Biochemist: A lone tryptophan marks the site on this target, the GreA/GreB C-terminal domain-containing transcription elongation factor from Bacteroidota.

The target sequence is MITETQLILCKSDFELLKRHVQNIRHAATVEGRTAARLAAELEQSNIVEDAQEMPADVIRLYSRVTIDFTEKGQTLHIQLVPPSQANLSQNRISILTPLGMALIGYRQGQTISWEMPAGKKTVYIKEVGNEGV

The starting minibinder is NNDEEYQKQMKEVEKLRKEFERLAKELIEKMKAKGKSEEEVEKAEEEVDLLRMAMGMSVRIPKQAIKILKKLLKKQ

This is the structural model for those sequences.
Amino acid sequence: MITETQLILCKSDFELLKRHVQNIRHAATVEGRTAARLAAELEQSNIVEDAQEMPADVIRLYSRVTIDFTEKGQTLHIQLVPPSQANLSQNRISILTPLGMALIGYRQGQTISWEMPAGKKTVYIKEVGNEGV
Amino acid sequence: NNDEEYQKQMKEVEKLRKEFERLAKELIEKMKAKGKSEEEVEKAEEEVDLLRMAMGMSVRIPKQAIKILKKLLKKQ
Repeated sequence: MITETQLILCKSDFELLKRHVQNIRHAATVEGRTAARLAAELEQSNIVEDAQEMPADVIRLYSRVTIDFTEKGQTLHIQLVPPSQANLSQNRISILTPLGMALIGYRQGQTISWEMPAGKKTVYIKEVGNEGV
Repeated sequence: NNDEEYQKQMKEVEKLRKEFERLAKELIEKMKAKGKSEEEVEKAEEEVDLLRMAMGMSVRIPKQAIKILKKLLKKQ
């Protein structure tokens, strides 16, 4: 996590995430730990009231995102979606999964690190597409 | 009621996640037993981690992840 950079969220995404993290942040799961981290980030977030003023390179609900895993990883092309629309075979990833929560509100060109059971994970946000969002 | 259905769903999700972890362990152990390189094993571990990070609290997505692992196991 880049502690000097605030998340940038449109109001609707902020309200959705705030509600979700309140519901699960206490869970002793990867989801709960990721939600607790996100709750802290939400407190420092830059909330954009007018969605038309959202920067085009910021990850939002329905963003198409290309991420590179460092350290011999793969490039992954995903779309962040609501849980009901998730489908791994189509690379549609729920915004409320550990991966979705780690990405939301970050921008193209940023590198994100978070803790997983197998060790620290680092991803580079190579491209963000928000056309039609 | 919502609490009873939520607990039932969470119990099923936990069961599926345990199966996912069992298959993931089996995949890695089988690759090592077959003499796969450390790099190949690391890539498989990364793929497992990606699936883990993409699983949510629904029953449907862990079931997809299990199918993916079963396919990988058949290739070994």

How do they meet?

Structural biologist: All structures and binding outcomes here come from computation, not experiment. The binder's second helix lies against the target's Trp114, Phe69, Leu76 and Ile93. Its third helix meets the target loop around Leu88, and its first reaches Glu31.

Biochemist: What does the change R60G do in the third helix?

Structural biologist: Predicted binding is weaker. The binder's Arg60 donates a hydrogen bond to the backbone of the target's Ala86, whereas glycine makes no lasting contact. Binder Gln64 also loses its bond to target Asn87, so the arginine may steady its neighbor. The starting design remains the parent.

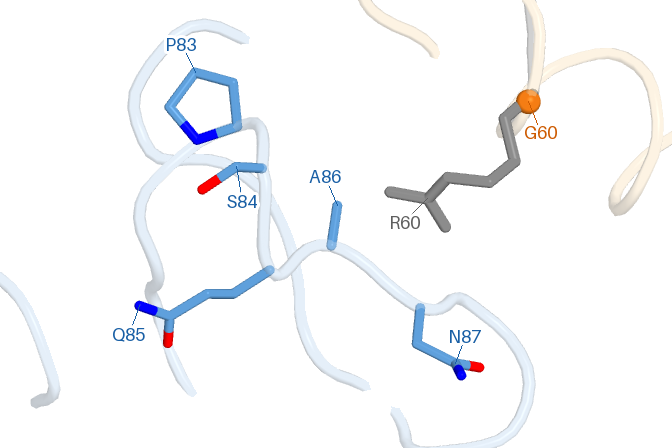
R60G near target Pro83, Ala86 and Asn87, with the old side chain gray, the new orange and target residues blue. The close-ups each come from a single predicted structure, whose polar contacts are dashed; the text follows the consensus of the predictions, so the two can differ.

Biochemist: And D49K, in the second helix?

Structural biologist: Computed binding drops sharply. The parent's Asp49 forms a salt bridge with the target's Lys121. The candidate cannot be placed reliably, but turning that attraction into repulsion is a likely cause.

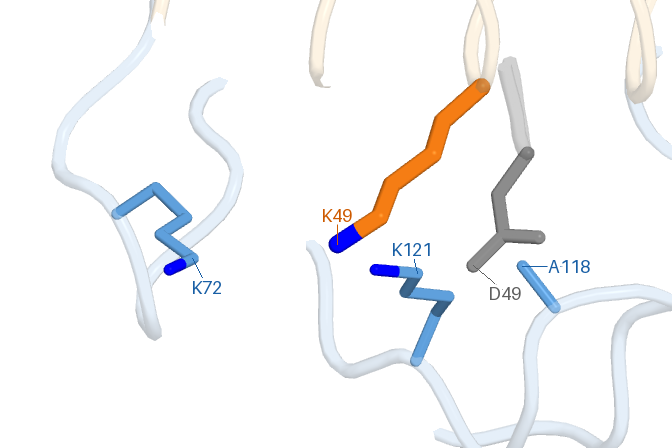
D49K beside target Lys72 and Lys121.

Biochemist: What about E46Q, L50I and A65D together?

Structural biologist: This is expected to be a much weaker binder. In the parent, Glu46 skims the target's Lys72 and Lys121, Leu50 rests against Phe69 and Leu76, and Ala65 grazes Leu88. The new arrangement is too uncertain to read, so no single change can be blamed.

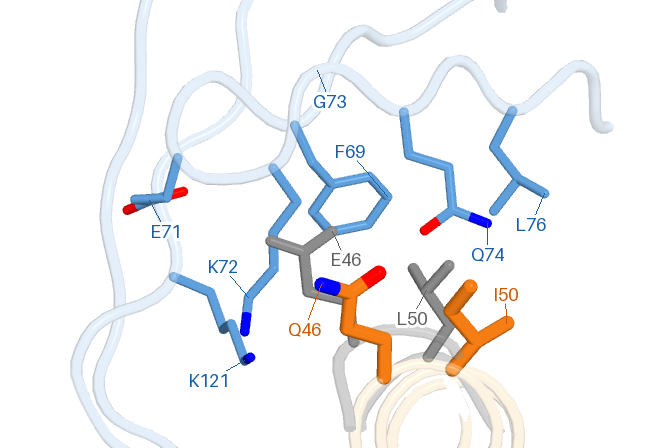
E46Q and L50I near target Phe69, Lys72, Leu76 and Lys121.

Biochemist: How does R17E fare in the first helix?

Structural biologist: Predicted binding is greatly reduced. The salt bridge from Arg17 to the target's Glu31 gives way to neighboring negative charges, which presumably repel. New contacts from binder Tyr6 and Met10 to target Ile24 do not compensate.

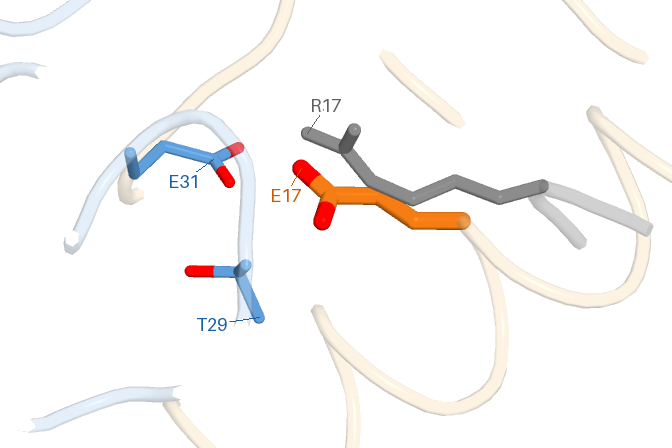
R17E with target Thr29 and Glu31.

Biochemist: Suppose we combine E46Y, M53L and A54Y?

Structural biologist: Computed binding goes down. Tyr46 leans on the target's Lys72 and Lys121. Leu53 keeps methionine's contacts with target Trp114 and Met116 and its backbone bond to Leu99, adding Phe69. Tyr54 reaches beyond Ile93 to Leu88 and Leu99. Binder Ile68 leaves Leu88, though, so the added bulk may disturb the fit.

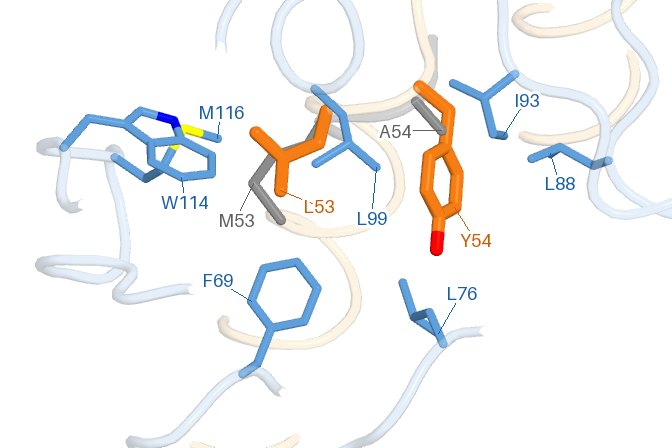
M53L and A54Y among target Phe69, Leu88, Ile93, Leu99 and Trp114.

Biochemist: And A54S alone?

Structural biologist: It is predicted to be helpful, and this candidate becomes the parent. Serine stays small and touches the target's Ile93 just as alanine does. Binder Arg60 gains a hydrogen bond to the backbone of target Pro83, while binder Leu50 leaves Phe69. The contacts don't show why the hydroxyl helps.

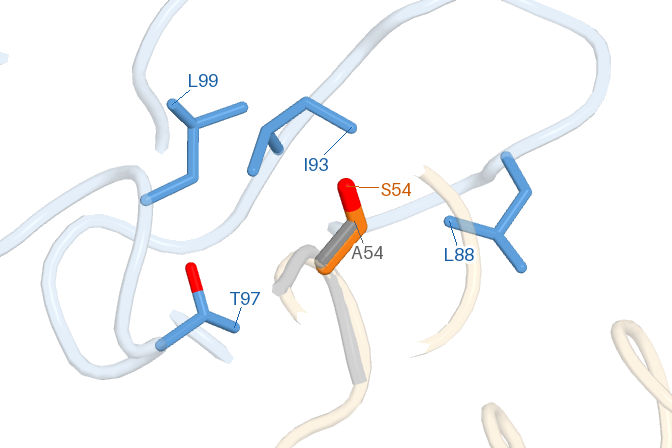
A54S near target Ile93, Thr97 and Leu99.

Biochemist: What comes of N1S, L50F and M57E?

Structural biologist: Predicted binding is stronger, and all are carried forward. Where Leu50 touches only the target's Leu76, Phe50 also reaches Phe69, Ile78, Ile93 and Leu99. A ring filling this hydrophobic patch is a plausible cause, though it isn't isolated. Position 1 stays off the target, and Glu57, in a loop, merely brushes Ile24 and Glu31, where methionine sat more closely. Binder Glu46 shifts from target Lys72 to Gly73 and the Gln74 backbone.

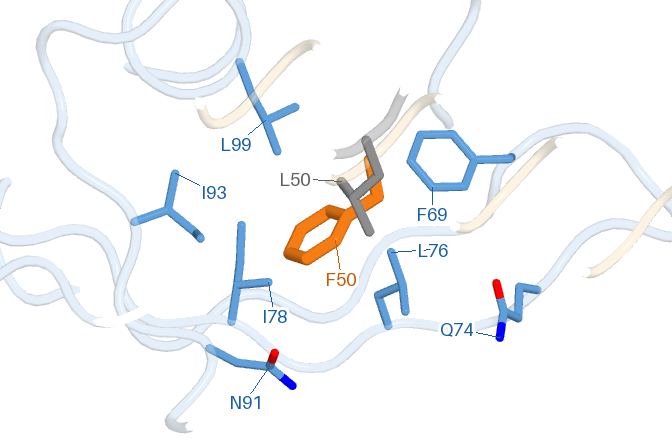
L50F among target Phe69, Leu76, Ile78, Ile93 and Leu99.

Biochemist: Where do E46K, E57D and Q64K lead?

Structural biologist: To weaker predicted binding. Lys46 touches the target's Gln74 without glutamate's backbone bond, and Asp57 remains peripheral. The parent's Gln64 hydrogen bonds to target Asn87, Ser89 and the Leu88 backbone, but lysine just lies against Leu88. Binder Phe50 and Met53 also lose hold of Leu99. Any of these losses could contribute.

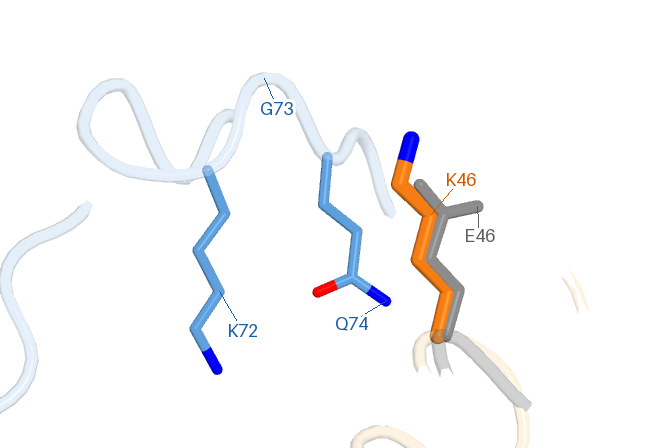
E46K near target Lys72 and Gln74, with the old binder laid onto the new pose.

Biochemist: And E46D with E47K and L73I?

Structural biologist: Predicted binding is essentially unchanged, so the parent stays. Asp46 trades the bond to the target's Gln74 backbone for a salt bridge with Lys72, perhaps an even exchange. Lys47 gives up a faint contact with Gln74, and binder position 73 is clear of the target either way.

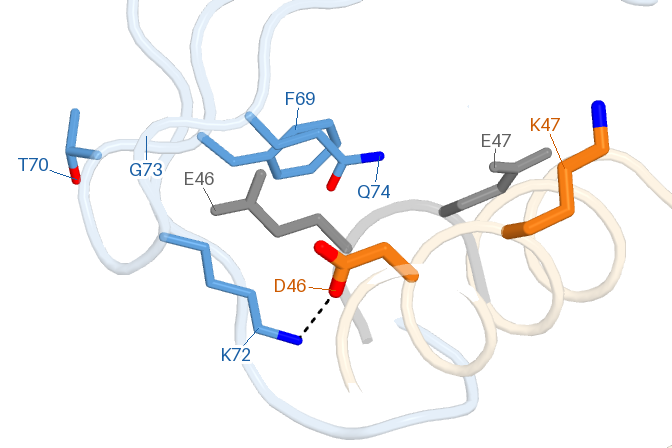
E46D and E47K near target Lys72 and Gln74.

Biochemist: How about E46R, D49R and R60K?

Structural biologist: The combination is predicted to be harmful. Both new arginines hydrogen bond to the target's Gln74, but the bridge from Asp49 to Lys121 is gone. Lys60 lacks arginine's bonds to the target backbone at Pro83 and Ala86. Positive charge near the target's lysines may add to the cost.

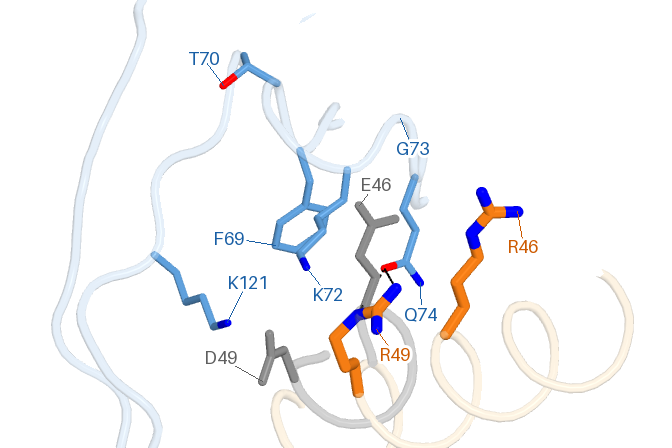
E46R and D49R with target Lys72, Gln74 and Lys121.

Biochemist: What happens with R60Y?

Structural biologist: Computed binding falls. Tyrosine only grazes the target's Ala86 and Asn87, and the bonds to the Pro83 and Ala86 backbone disappear. As with glycine, this suggests that arginine's long reach and hydrogen bond donors suit the site.

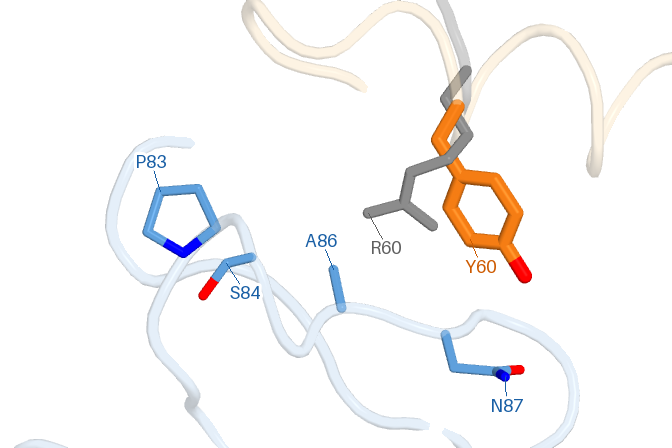
R60Y beside target Pro83, Ala86 and Asn87.

Biochemist: And the set R52E, M53I and E57M?

Structural biologist: Predicted binding is reduced. Glu52 moves closer than arginine to the target's Met116, and Met57 regains contact with Glu31. Ile53 keeps most of methionine's partners but loses target Lys121, while binder Phe50 slips off Ile78. A branched side chain may fit less well at 53, but the changes can't be separated.

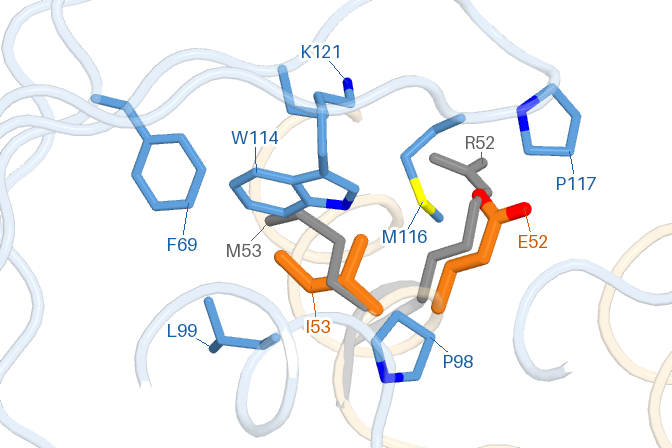
M53I and R52E near target Trp114, Met116 and Lys121.

Biochemist: What does I61F do in the third helix?

Structural biologist: It gives far weaker predicted binding. Ile61 nestles against the target's Ala86 and Leu88, whereas the ring meets Ala86 and Pro83 and abandons Leu88. Binder Phe50 also loses Ile78, so the larger residue probably unsettles the wider fit.

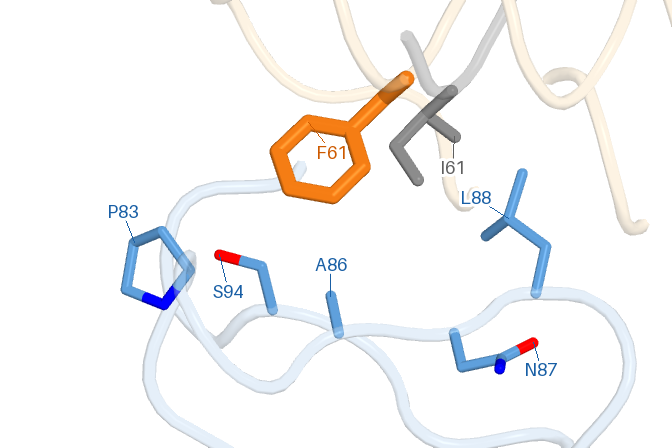
I61F with target Pro83, Ala86 and Leu88.

Biochemist: And Q64T, a turn further along?

Structural biologist: That is expected to be a weaker binder. Threonine still touches the target's Leu88 but loses glutamine's hydrogen bonds to Asn87, Ser89 and the Leu88 backbone. It seems too short to replace the amide, which can both donate and accept.

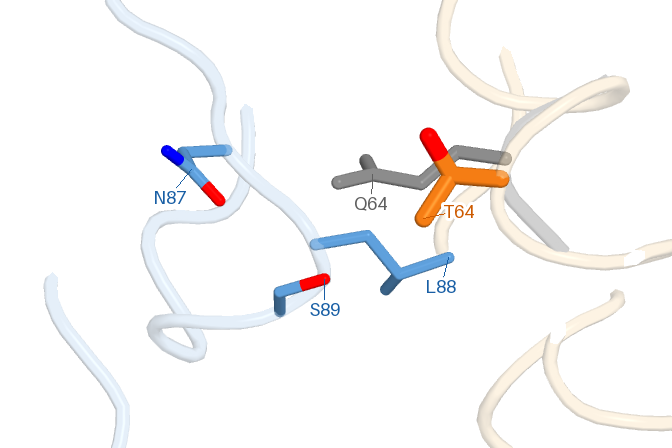
Q64T facing target Asn87, Leu88 and Ser89.

Biochemist: What about G56R, in the loop before that helix?

Structural biologist: Computed binding goes down. Gly56 lies lightly against the target's Glu31 and Thr97, and arginine presses on Pro83 and Thr97. These contacts don't explain the decline, though the loop may need glycine's backbone freedom.

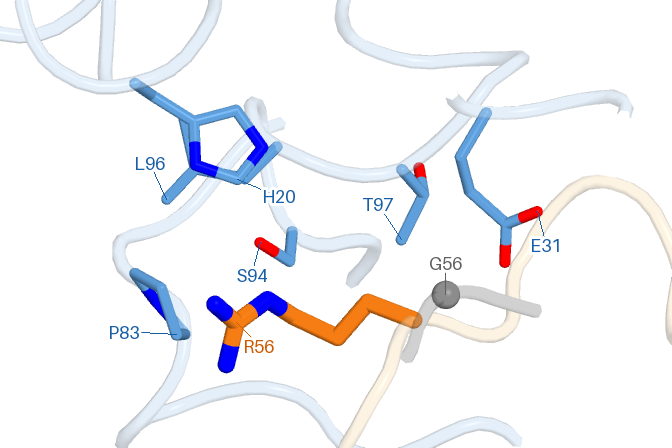
G56R near target Glu31, Pro83 and Thr97.

Biochemist: How do R17Q, E57I and Q64A fare?

Structural biologist: Predicted binding is much weaker. Gln17 offers the target's Glu31 a hydrogen bond in place of a salt bridge, and Ile57 turns to His20. Ala64 hardly reaches Leu88 and makes none of glutamine's bonds. The losses at 17 and 64 agree with the earlier single changes, but their shares are unknown.

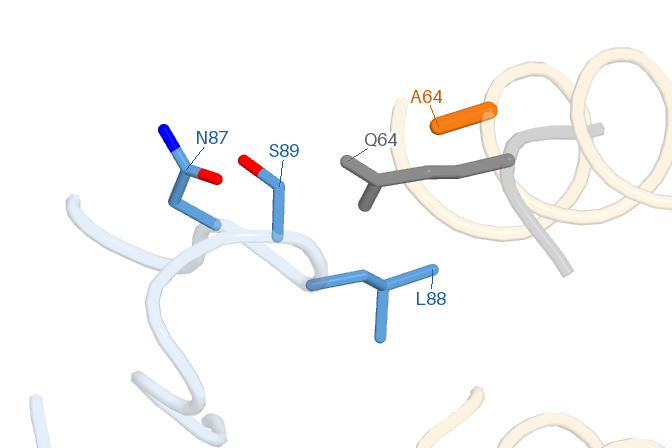
Q64A opposite target Asn87, Leu88 and Ser89.

Biochemist: And E46D with P62H and K67E?

Structural biologist: Predicted binding is improved, making this the parent. Asp46 leaves the target's Gly73 and Gln74 to rest against Phe69. Positions 62 and 67 have no stable target contact before or after. Replacing proline might ease the third helix, but the contacts offer no clear explanation, and E46D also appears in the earlier neutral candidate.

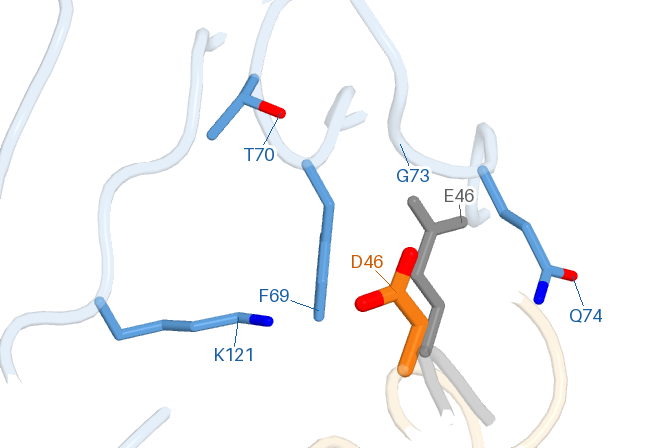
E46D near target Phe69, Gly73 and Gln74.

Biochemist: What follows from F50L, S54I and E57T?

Structural biologist: Computed binding decreases. Leu50 keeps the target's Leu76 but lets go of Ile78, Ile93 and Leu99. Ile54 spreads from Ile93 to Leu88 and Leu99, and Thr57 loses a slight contact with Ile24. Bulk at 54 apparently fails to replace the ring at 50, though neither change is isolated.

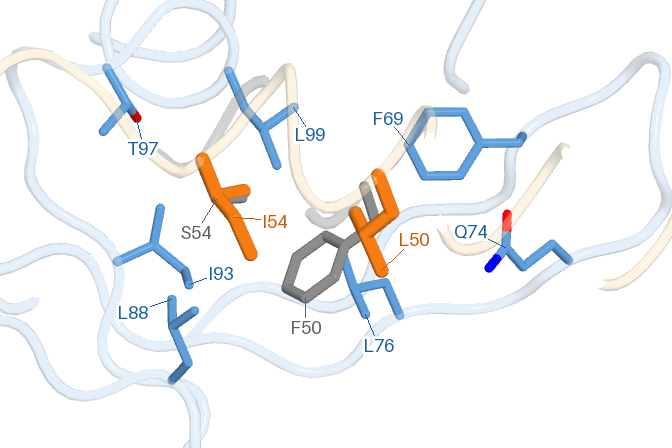
F50L and S54I among target Leu76, Leu88, Ile93 and Leu99.

Biochemist: And D46N, S54I and Q64K?

Structural biologist: Predicted binding is greatly reduced, and the binder shifts position. Asn46 leaves the target's Phe69 to hydrogen bond with Lys121, Ile54 adds Leu88, and Lys64 loses all of glutamine's contacts. Binder Phe50 comes away from Ile78, Ile93 and Leu99. Crowding at 54 and the missing bonds at 64 could both contribute.

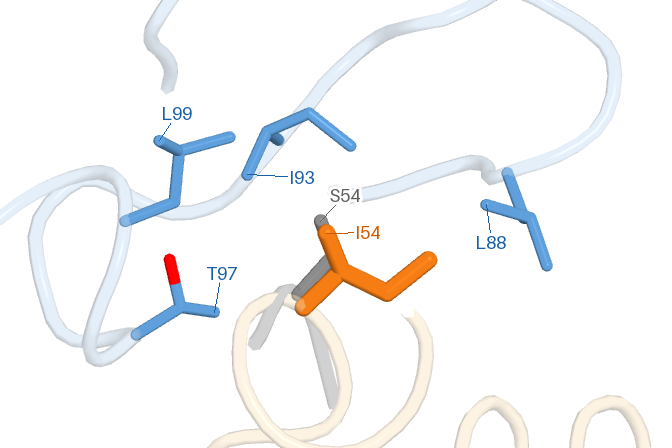
S54I near target Leu88, Ile93 and Leu99.

Biochemist: Which design comes out best overall?

Structural biologist: The current parent, carrying N1S, E46D, L50F, A54S, M57E, P62H and K67E. Its predicted binding is far stronger than the starting design's, and its interface is modelled with confidence.

Its sequence is SNDEEYQKQMKEVEKLRKEFERLAKELIEKMKAKGKSEEEVEKAEDEVDFLRMSMGESVRIHKQAIEILKKLLKKQ

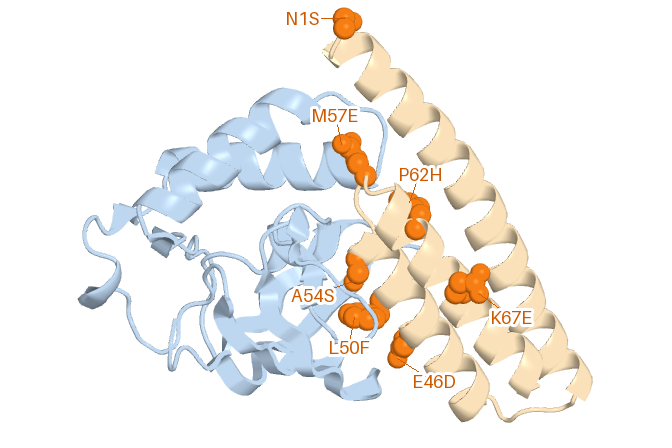
The final complex, with the target pale blue, the binder pale orange and side chains that differ from the start as orange spheres.

Biochemist: So what does this target want from a binder?

Structural biologist: The predictions favor a hydrophobic center with polar anchors around it. Binder Phe50 covers the target's Leu76, Ile78, Ile93 and Leu99, while Met53 lies against Trp114 and Met116 and bonds to the Leu99 backbone. A small serine suits 54, and an acid suits 46, although support at 46, 50 and 53 comes from combined changes.

Single changes favor Arg17 opposite the target's Glu31, Asp49 opposite Lys121, and glycine at 56. Along the target loop from Ala86 to Ser89, they favor Arg60 and Gln64 for hydrogen bonding and compact, aliphatic Ile61 against Leu88.

The predictions argue against reversing the charge at 17 or 49, replacing the hydrogen bonding side chains at 60 or 64, and adding bulk at 56, 61 or probably 54.